Designing an antibody Fv against a Gracilibacteria DNA protection protein

The target is the DNA starvation/stationary phase protection protein from a Gracilibacteria bacterium.

Target sequence: MMNEETKNLSTSALNHLLAAFTVTAQNARFCHWNVVGPVFEDNHEMFEDLYTFLAESIDEIAERVRALQEFPMSKLADYLTETSLQEYSLPMTAPQMQGAVLKDLEHISDEMHTFIKNTEDDHVTQDLIIGLKKEIEKKAWMFRAMLGK

Starting Fv, numbered sequentially along each chain: VH: DVQLQESGPSLVKPSQTLSLTCSVTGDSININTWSWIRKFPGNRLEYMGYVSNDGSLNYNPSLKSRISITRDTSKNQYYLDLNSVTTEDTATYYCANLQYGYWGQGTLVTVSA VL: DIVLTQSPATLSVTPGNSVSLSCRASQSVSYKLHWYQQKSHESPRLLIKYAYIQHSGIPSRFSGSGSGTDFTLSINSVETEDFGMYFCQQGFGGSVTFGGGTKLEIK

The predicted pose of the binder on its target:
């Protein structure tokens, strides 16, 4: 049986990721809609792939919160307050969009490092976060490569 | 790598306006929130204000009558103007992105006659 | 304004021992409390964000806890490079304030 502190640590981590993924997904949509320039097709697809992955991941995170018998954070305003990530605004060039997304993914991955430690007594939540961190780092690598890094 | 660099005068006379520039490289100032913080002699930190990615402003209420923060996104710079300074405004001034923990080196500004 | 009170003002410790630094808010700031280190002649360095989330590159001996009004920064097995000033900062509801600091010094 999971004690209250372990459940609270898991729920807190999951809600923070829910907020971060939701804001990042919308920022990826922003980039998908607004990107221009010589690599338009590649960028357009890369941003779509990202927000599609994040949408699926958001559902998995929220459902894990429900499985812990807690209620997931569900208001857009609460997501913006919870996460340190911020919505993008024009003007932005394609490299700026790529760089901003890369930086946000790296930030989320660093936060997930702490969450993996903090959920060590909830193996199911920990495993979910580990799997998501792997995919986040793979996405970051793809954006980094697109920037020539 | 994101770098912030403060620039401006190191000496300002009382009653004048203190004007500083923060030059940002490695990130765009139309992304995230960018702040001004000062440290007084005696190691007290004071938040002064920020400009958000969409240009929205937030000022410390104690400074609201004297402070102005502006930006020039084409130069990737944001600015601090502090009006009607006194010797009590002598401090090290930092530009910062508090969200990501980026800070400039700081610039000491002395207010004296 | 939300006032952050840090205690003690000065904390003397022998390297190798563990310490806890306190930050108390005059009203609830939920989890929006952050911890910074500032050594002489350096800019502030973010250690812990959102009460408990370790910032990138920060040694594991630094950890944070608390919510609402009472927050703690813990340093397990203090090292000589850890001496300096420590500040808490809140960002609740569009308000930004810093605590008065705790000086961590060698005993």
């Amino acid at each position: 049986m999971m004690n209250e502190e372990t459940k609270n640590l898991s729920t807190s981590a999951l809600n923070h990721l829910l907020a971060a993924f939701t804001v990042t997904a919308q920022n990826a949509r922003f980039c998908h809609w607004n990107v221009v320039g010589p690599v338009f097709e590649d960028n357009h697809e890369m941003f779509e792939d990202l927000y599609t992955f994040l949408a699926e991941s958001i559902d998995e995170i929220a459902e894990r919160v429900r499985a812990l018998q807690e209620f997931p954070m569900s208001k857009l305003a609460d997501y913006l307050t919870e996460t340190s990530l911020q919505e993008y605004s024009l003007p932005m060039t394609a490299p700026q969009m790529q760089g901003a997304v890369l930086k946000d993914l790296e930030h989320i991955s660093d936060e997930m490092h702490t969450f993996i430690k903090n959920t060590e007594d909830d193996h199911v939540t920990q495993d979910l976060i580990i799997g998501l961190k792997k995919e986040i780092e793979k996405k970051a690598w793809m954006f980094r490569a697109m920037l020539g890094k | 790598d994101v770098q912030l660099q403060e620039s401006g005068p190191s000496l300002v006379k009382p009653s004048q306006t203190l004007s500083l520039t923060c030059s940002v490289t490695g990130d765009s100032i139309n992304i995230n929130t960018w702040s001004w913080i000062r440290k007084f002699p005696g190691n007290r930190l004071e938040y002064m204000g920020y400009v958000s990615n969409d240009g929205s402003l937030n000022y410390n209420p104690s400074l609201k009558s004297r402070i102005s923060i502006t930006r020039d996104t084409s130069k990737n710079q944001y600015y601090l103007d502090l009006n009607s300074v006194t010797t009590e405004d002598t401090a090290t001034y930092y530009c910062a992105n508090l969200q990501y923990g980026y800070w400039g080196q700081g610039t000491l500004v002395t207010v004296s006659a | 304004d939300i006032v952050l009170t840090q205690s003690p003002a000065t904390l003397s410790v022998t390297p190798g021992n563990s310490v806890s630094l306190s930050c108390r808010a005059s009203q609830s700031v939920s989890y929006k409390l952050h911890w910074y280190q500032q050594k002489s002649h350096e800019s502030p360095r973010l250690l812990i964000k959102y009460a408990y989330i370790q910032h990138s590159g920060i040694p594991s001996r630094f950890s944070g806890s608390g919510s609402g009004t009472d927050f703690t920064l813990s340093i397990n097995s203090v090292e000589t490079e850890d001496f300096g000033m420590y500040f808490c900062q809140q960002g609740f509801g569009g308000s930004v304030t810093f605590g008065g600091g705790t000086k961590l010094e060698i005993k």

All structures and binding effects described here were computed, and none was measured.

1. The mutant VH N53->G / VH Y100->R ranked lower than the starting design, which remained the incumbent. VH N53 in CDR-H2 had hydrogen-bonded to the backbone of target E87, while VH Y100 in CDR-H3 had packed against target K103 and H107 and hydrogen-bonded to D104. The mutant could not be placed reliably. Glycine has no side chain to make the first bond, and arginine may have been unwelcome beside a lysine, but either edit could have been responsible.

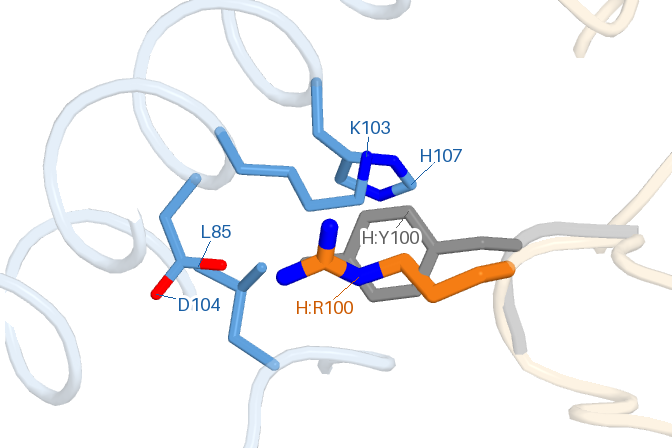
VH Y100->R overlaid on the earlier pose near target L85, K103, D104 and H107, with the old side chain gray, the new one orange and target residues blue. Here and below, any dashes link polar atoms that lie close in one sampled model; some don't hold up in repeat predictions, and the text doesn't count them.

2. VH I29->V ranked higher and became the incumbent. Neither side chain at this CDR-H1 position touched the target consistently, and nearby VH I31 lost its packing against target A100. The contacts did not explain the gain, though the smaller residue may have let the loop settle differently.

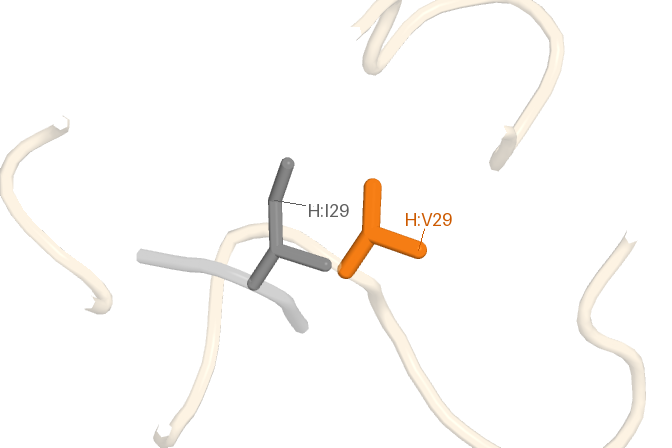
VH I29->V, with no target residue near enough to be drawn.

3. With VH D27->Q, the design ranked far lower than the incumbent. This CDR-H1 aspartate had formed a salt bridge with target K103, and without it no dependable binding mode emerged. Glutamine is longer and neutral, so the loss of charge pairing was a likely cause.

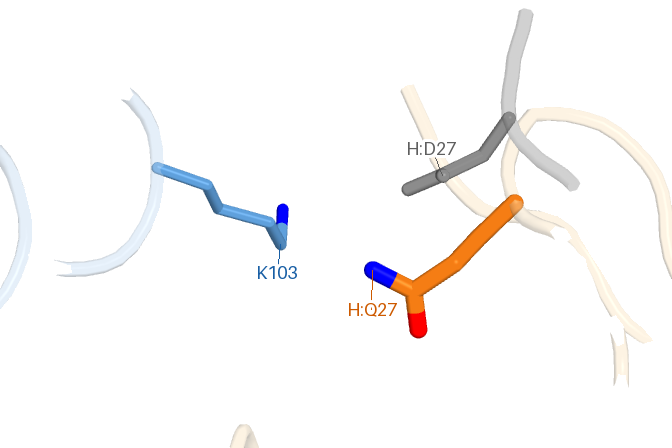
VH D27->Q beside target K103.

4. VH Y100->W ranked far higher and was carried forward alongside VH V29. In the incumbent, the tyrosine had packed against target K103 and hydrogen-bonded to D104. Tryptophan gave up that bond but lay against both K103 and H107. A broad ring can cover the hydrocarbon part of a lysine and a neighboring histidine together, which apparently mattered more here than the polar contact.

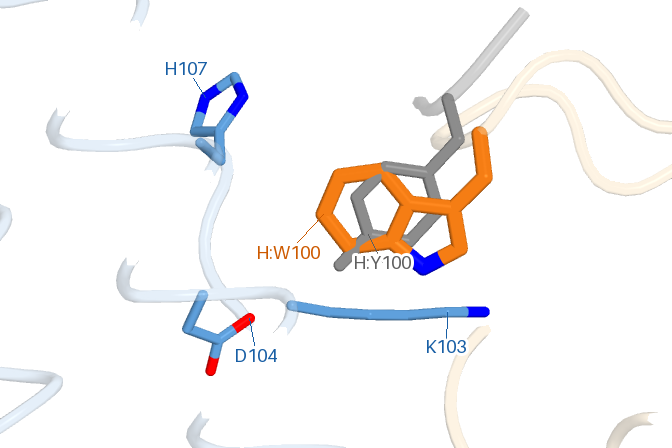
VH Y100->W with target K103, D104 and H107.

5. The pair VH D54->H / VL I53->R ranked far lower and was dropped. VH D54 in CDR-H2 had only grazed target S89, whereas VL I53 in CDR-L2 had packed against target E111. Arginine might have been expected to pair with that glutamate, but the mutant's placement was uncertain. Losing a compact hydrophobic contact may have hurt, although the two edits were not separated.

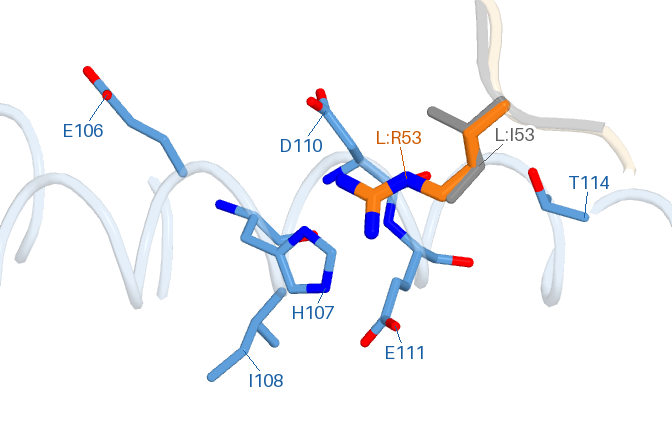
VL I53->R overlaid on the earlier pose among target H107, D110, E111 and T114.

6. VH D27->Q, now made on the incumbent carrying VH W100, again ranked far lower. The salt bridge to target K103 was removed, and the complex could not be modelled with confidence. The tryptophan's packing on the same lysine evidently did not compensate.

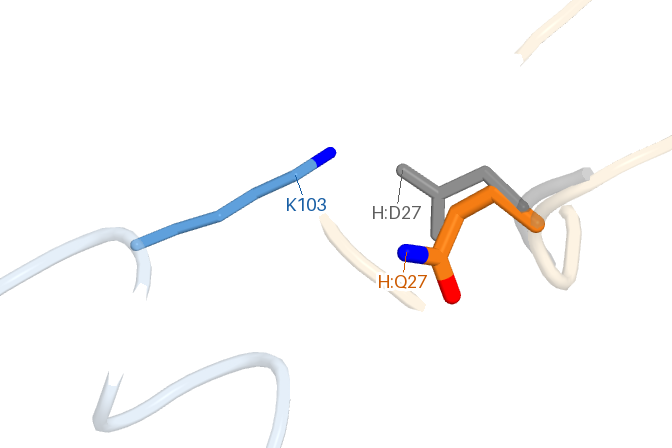
VH D27->Q overlaid on the earlier pose next to target K103.

7. Combining VH S28->T / VH T33->S gave a mutant that ranked far lower. In CDR-H1, VH S28 had hydrogen-bonded to target Q96 and VH T33 to target Q86. Both replacements kept a hydroxyl, yet no trustworthy pose resulted. Adding or removing a methyl group can change where a hydroxyl points, but which edit mattered remained unknown.

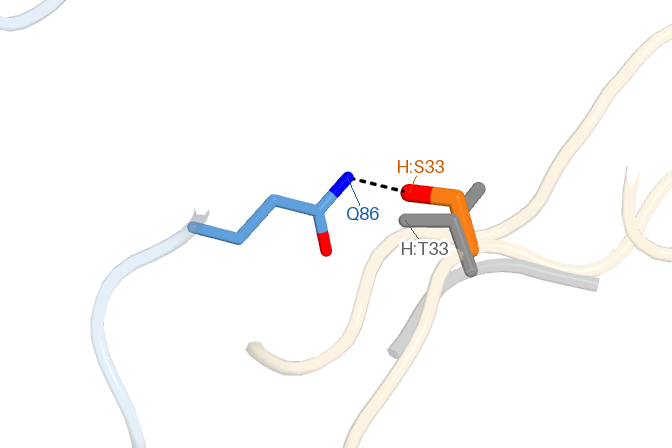
VH T33->S beside target Q86.

8. VH D27->Q / VH Q99->Y also ranked far lower, leaving the incumbent in place. VH D27 had paired with target K103, and VH Q99 in CDR-H3 had rested against target S84. The mutant's position on the target was unresolved. Because VH D27->Q had caused a large drop alone, this mutant said little about tyrosine at VH 99.

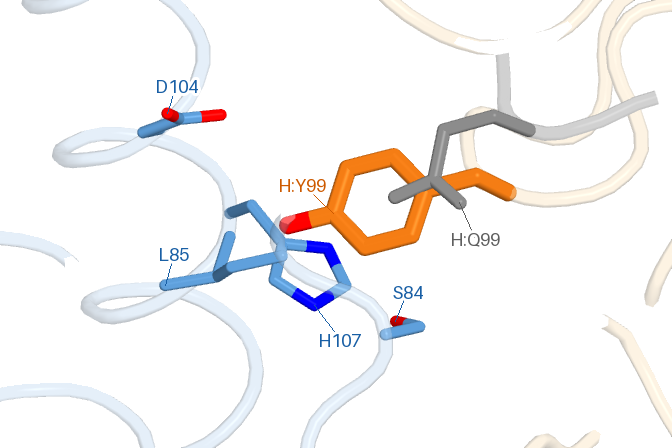
VH Q99->Y among target S84, L85, D104 and H107.

9. The single edit VL K32->S ranked far lower. This CDR-L1 lysine had hydrogen-bonded to the backbone of target T81 and E82 and packed against E82, whereas serine made no lasting contact. VL F92 gained packing on target T81, but VH Y102 lost its hydrogen bond to target K103. Backbone carbonyls near a helix end suit a positive donor, and serine was probably too short to reach them.

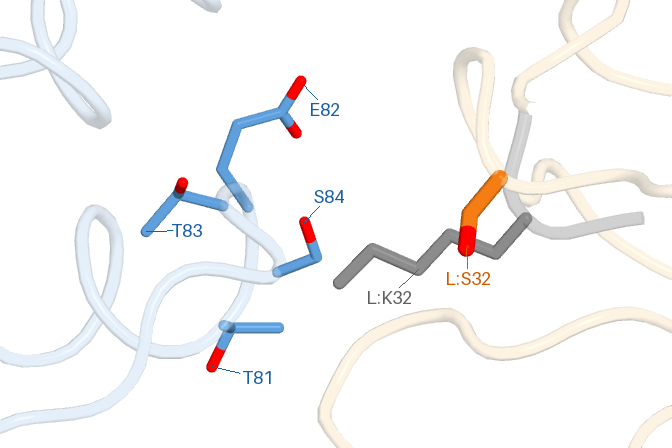
VL K32->S facing target T81, E82, T83 and S84.

10. VH N32->E / VL K32->R ranked lower and was not kept. VH N32 in CDR-H1 had just brushed target Q86, and the glutamate formed a salt bridge with target K103. The VL arginine formed another with target E82 and packed on T81, but lacked the lysine's backbone bonds. VL Y31 gained packing on target S12, while VH Y102 lost its bond to K103. The new charge pairs may have been worth less than the hydrogen bonds they displaced, though neither edit was tested alone.

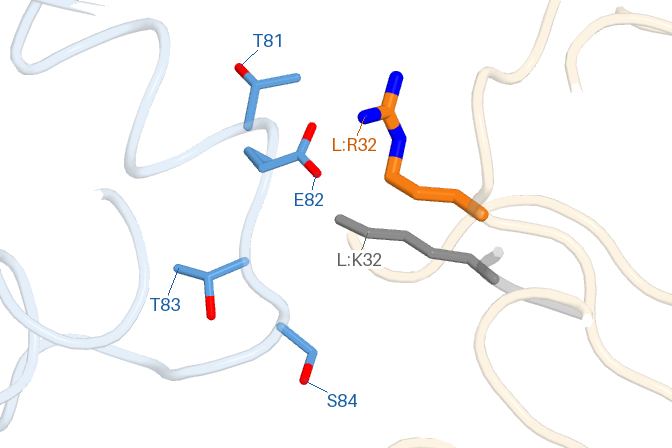
VL K32->R near target T81, E82, T83 and S84.

11. VH S28->F / VL Y31->H ranked higher, and both edits joined the incumbent. Phenylalanine replaced the serine's hydrogen bond to target Q96 with packing, and VH N30 picked up a hydrogen bond to that glutamine. In CDR-L1, VL Y31 had made only glancing contact with target S12, and histidine made no persistent contact. Engaging Q96 with both a ring and a polar partner was a plausible source of the gain, but the VL edit may have contributed.

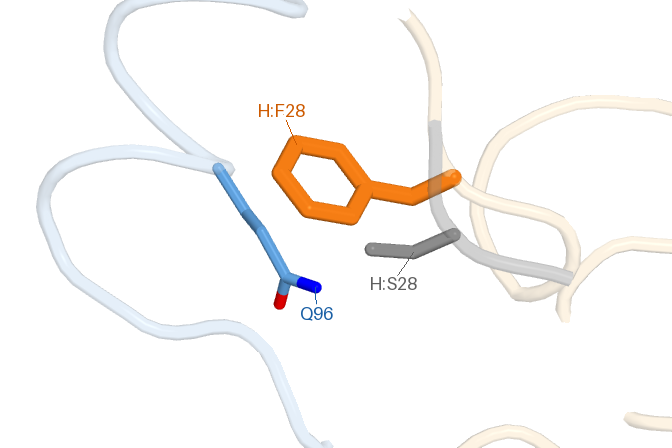
VH S28->F against target Q96.

12. The mutant VH D27->N / VL Y52->F ranked far lower. VH D27 lay only at the fringe of target K103 in this incumbent, as did the asparagine. In CDR-L2, phenylalanine kept the tyrosine's packing on target F115 but lost its hydrogen bond to target S12. The missing hydroxyl, the missing negative charge or both could have accounted for the drop.

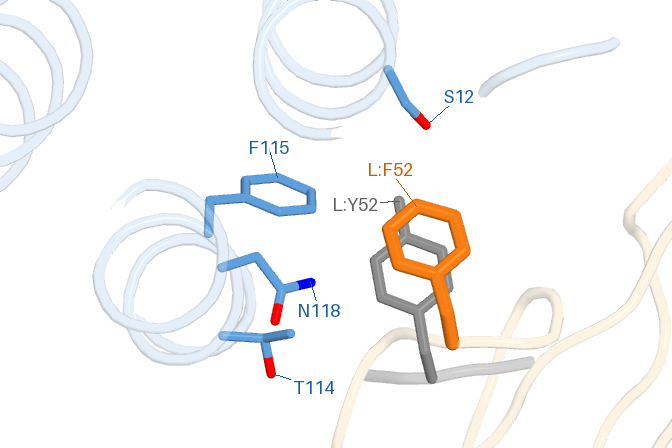
VL Y52->F with target S12, T114, F115 and N118.

13. VL Y50->V / VL Y52->R ranked lower and was set aside. In CDR-L2, VL Y50 had packed on target S84, but valine only skimmed S84 and E111. Arginine lost the tyrosine's bond to target S12 and packing on F115, lightly touching S12 and T114 instead. VL K32 gained a bond to the backbone of target T83, while VH Q99 stopped packing on S84. Removing both rings probably left this surface less well covered.

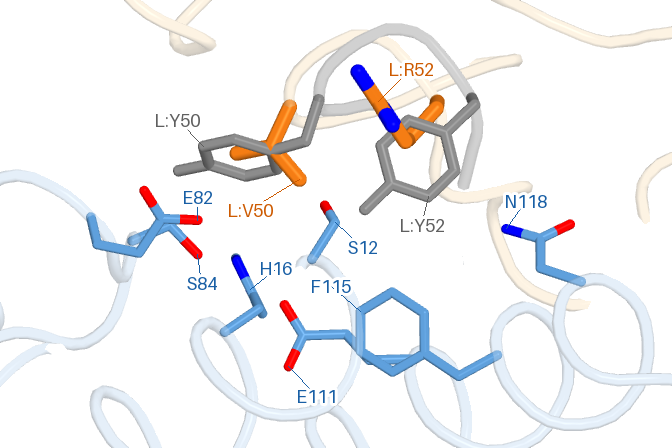
VL Y50->V / VL Y52->R near target S12, H16, S84, E111 and F115.

14. VH Q99->R ranked about level with the incumbent, which was retained. Arginine kept the glutamine's hydrogen bond to the backbone of target S84 and traded packing on S84 for packing and a hydrogen bond with Q86. Elsewhere, the VH G26 backbone bonded to target K103, VL K32 packed on target T81 and VL I53 on target H16, but VH Y102 lost its bond to K103. Gains and losses appeared to cancel.

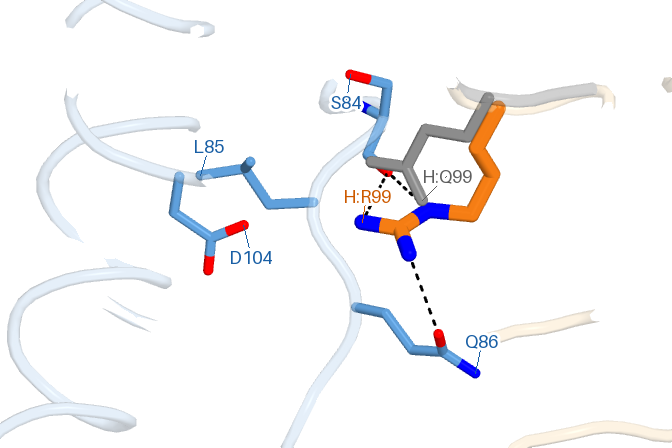
VH Q99->R with target S84, L85, Q86 and D104.

The best design overall was mutant 11, carrying VH S28->F / VH I29->V / VH Y100->W / VL Y31->H. It ranked far higher than the start, and its interface was predicted with confidence.

Final sequence: VH: DVQLQESGPSLVKPSQTLSLTCSVTGDFVNINTWSWIRKFPGNRLEYMGYVSNDGSLNYNPSLKSRISITRDTSKNQYYLDLNSVTTEDTATYYCANLQWGYWGQGTLVTVSA VL: DIVLTQSPATLSVTPGNSVSLSCRASQSVSHKLHWYQQKSHESPRLLIKYAYIQHSGIPSRFSGSGSGTDFTLSINSVETEDFGMYFCQQGFGGSVTFGGGTKLEIK

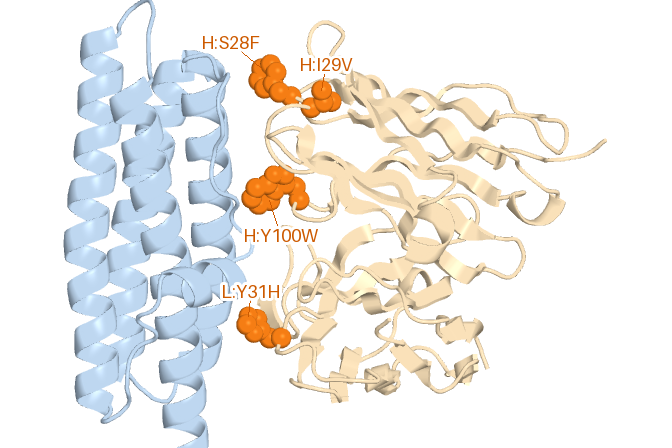
The final complex, with the target pale blue, the Fv pale orange and side chains differing from the start as orange spheres.

Against this target, the predictions favored a broad aromatic at VH 100 over target K103 and H107, aspartate at VH 27 near K103, and lysine at VL 32 reaching the backbone of target T81 and E82. Valine was preferred to isoleucine at VH 29. With less certainty, since these edits came in pairs, they favored phenylalanine at VH 28 on target Q96, tyrosines at VL 50 and VL 52 against target S84, S12 and F115, and isoleucine at VL 53. VH 99 accepted glutamine or arginine, both long donors to the target S84 backbone. The best design also kept hydrogen bonds from VH N30, T33, N53 and Y102 to target Q96, Q86, E87 and K103, and from VL K49 and Q54 to target H107 and T114, respectively. The clearest edits to avoid were glutamine at VH 27 and serine at VL 32, and neither extra salt bridges nor conservative swaps guaranteed better predicted binding.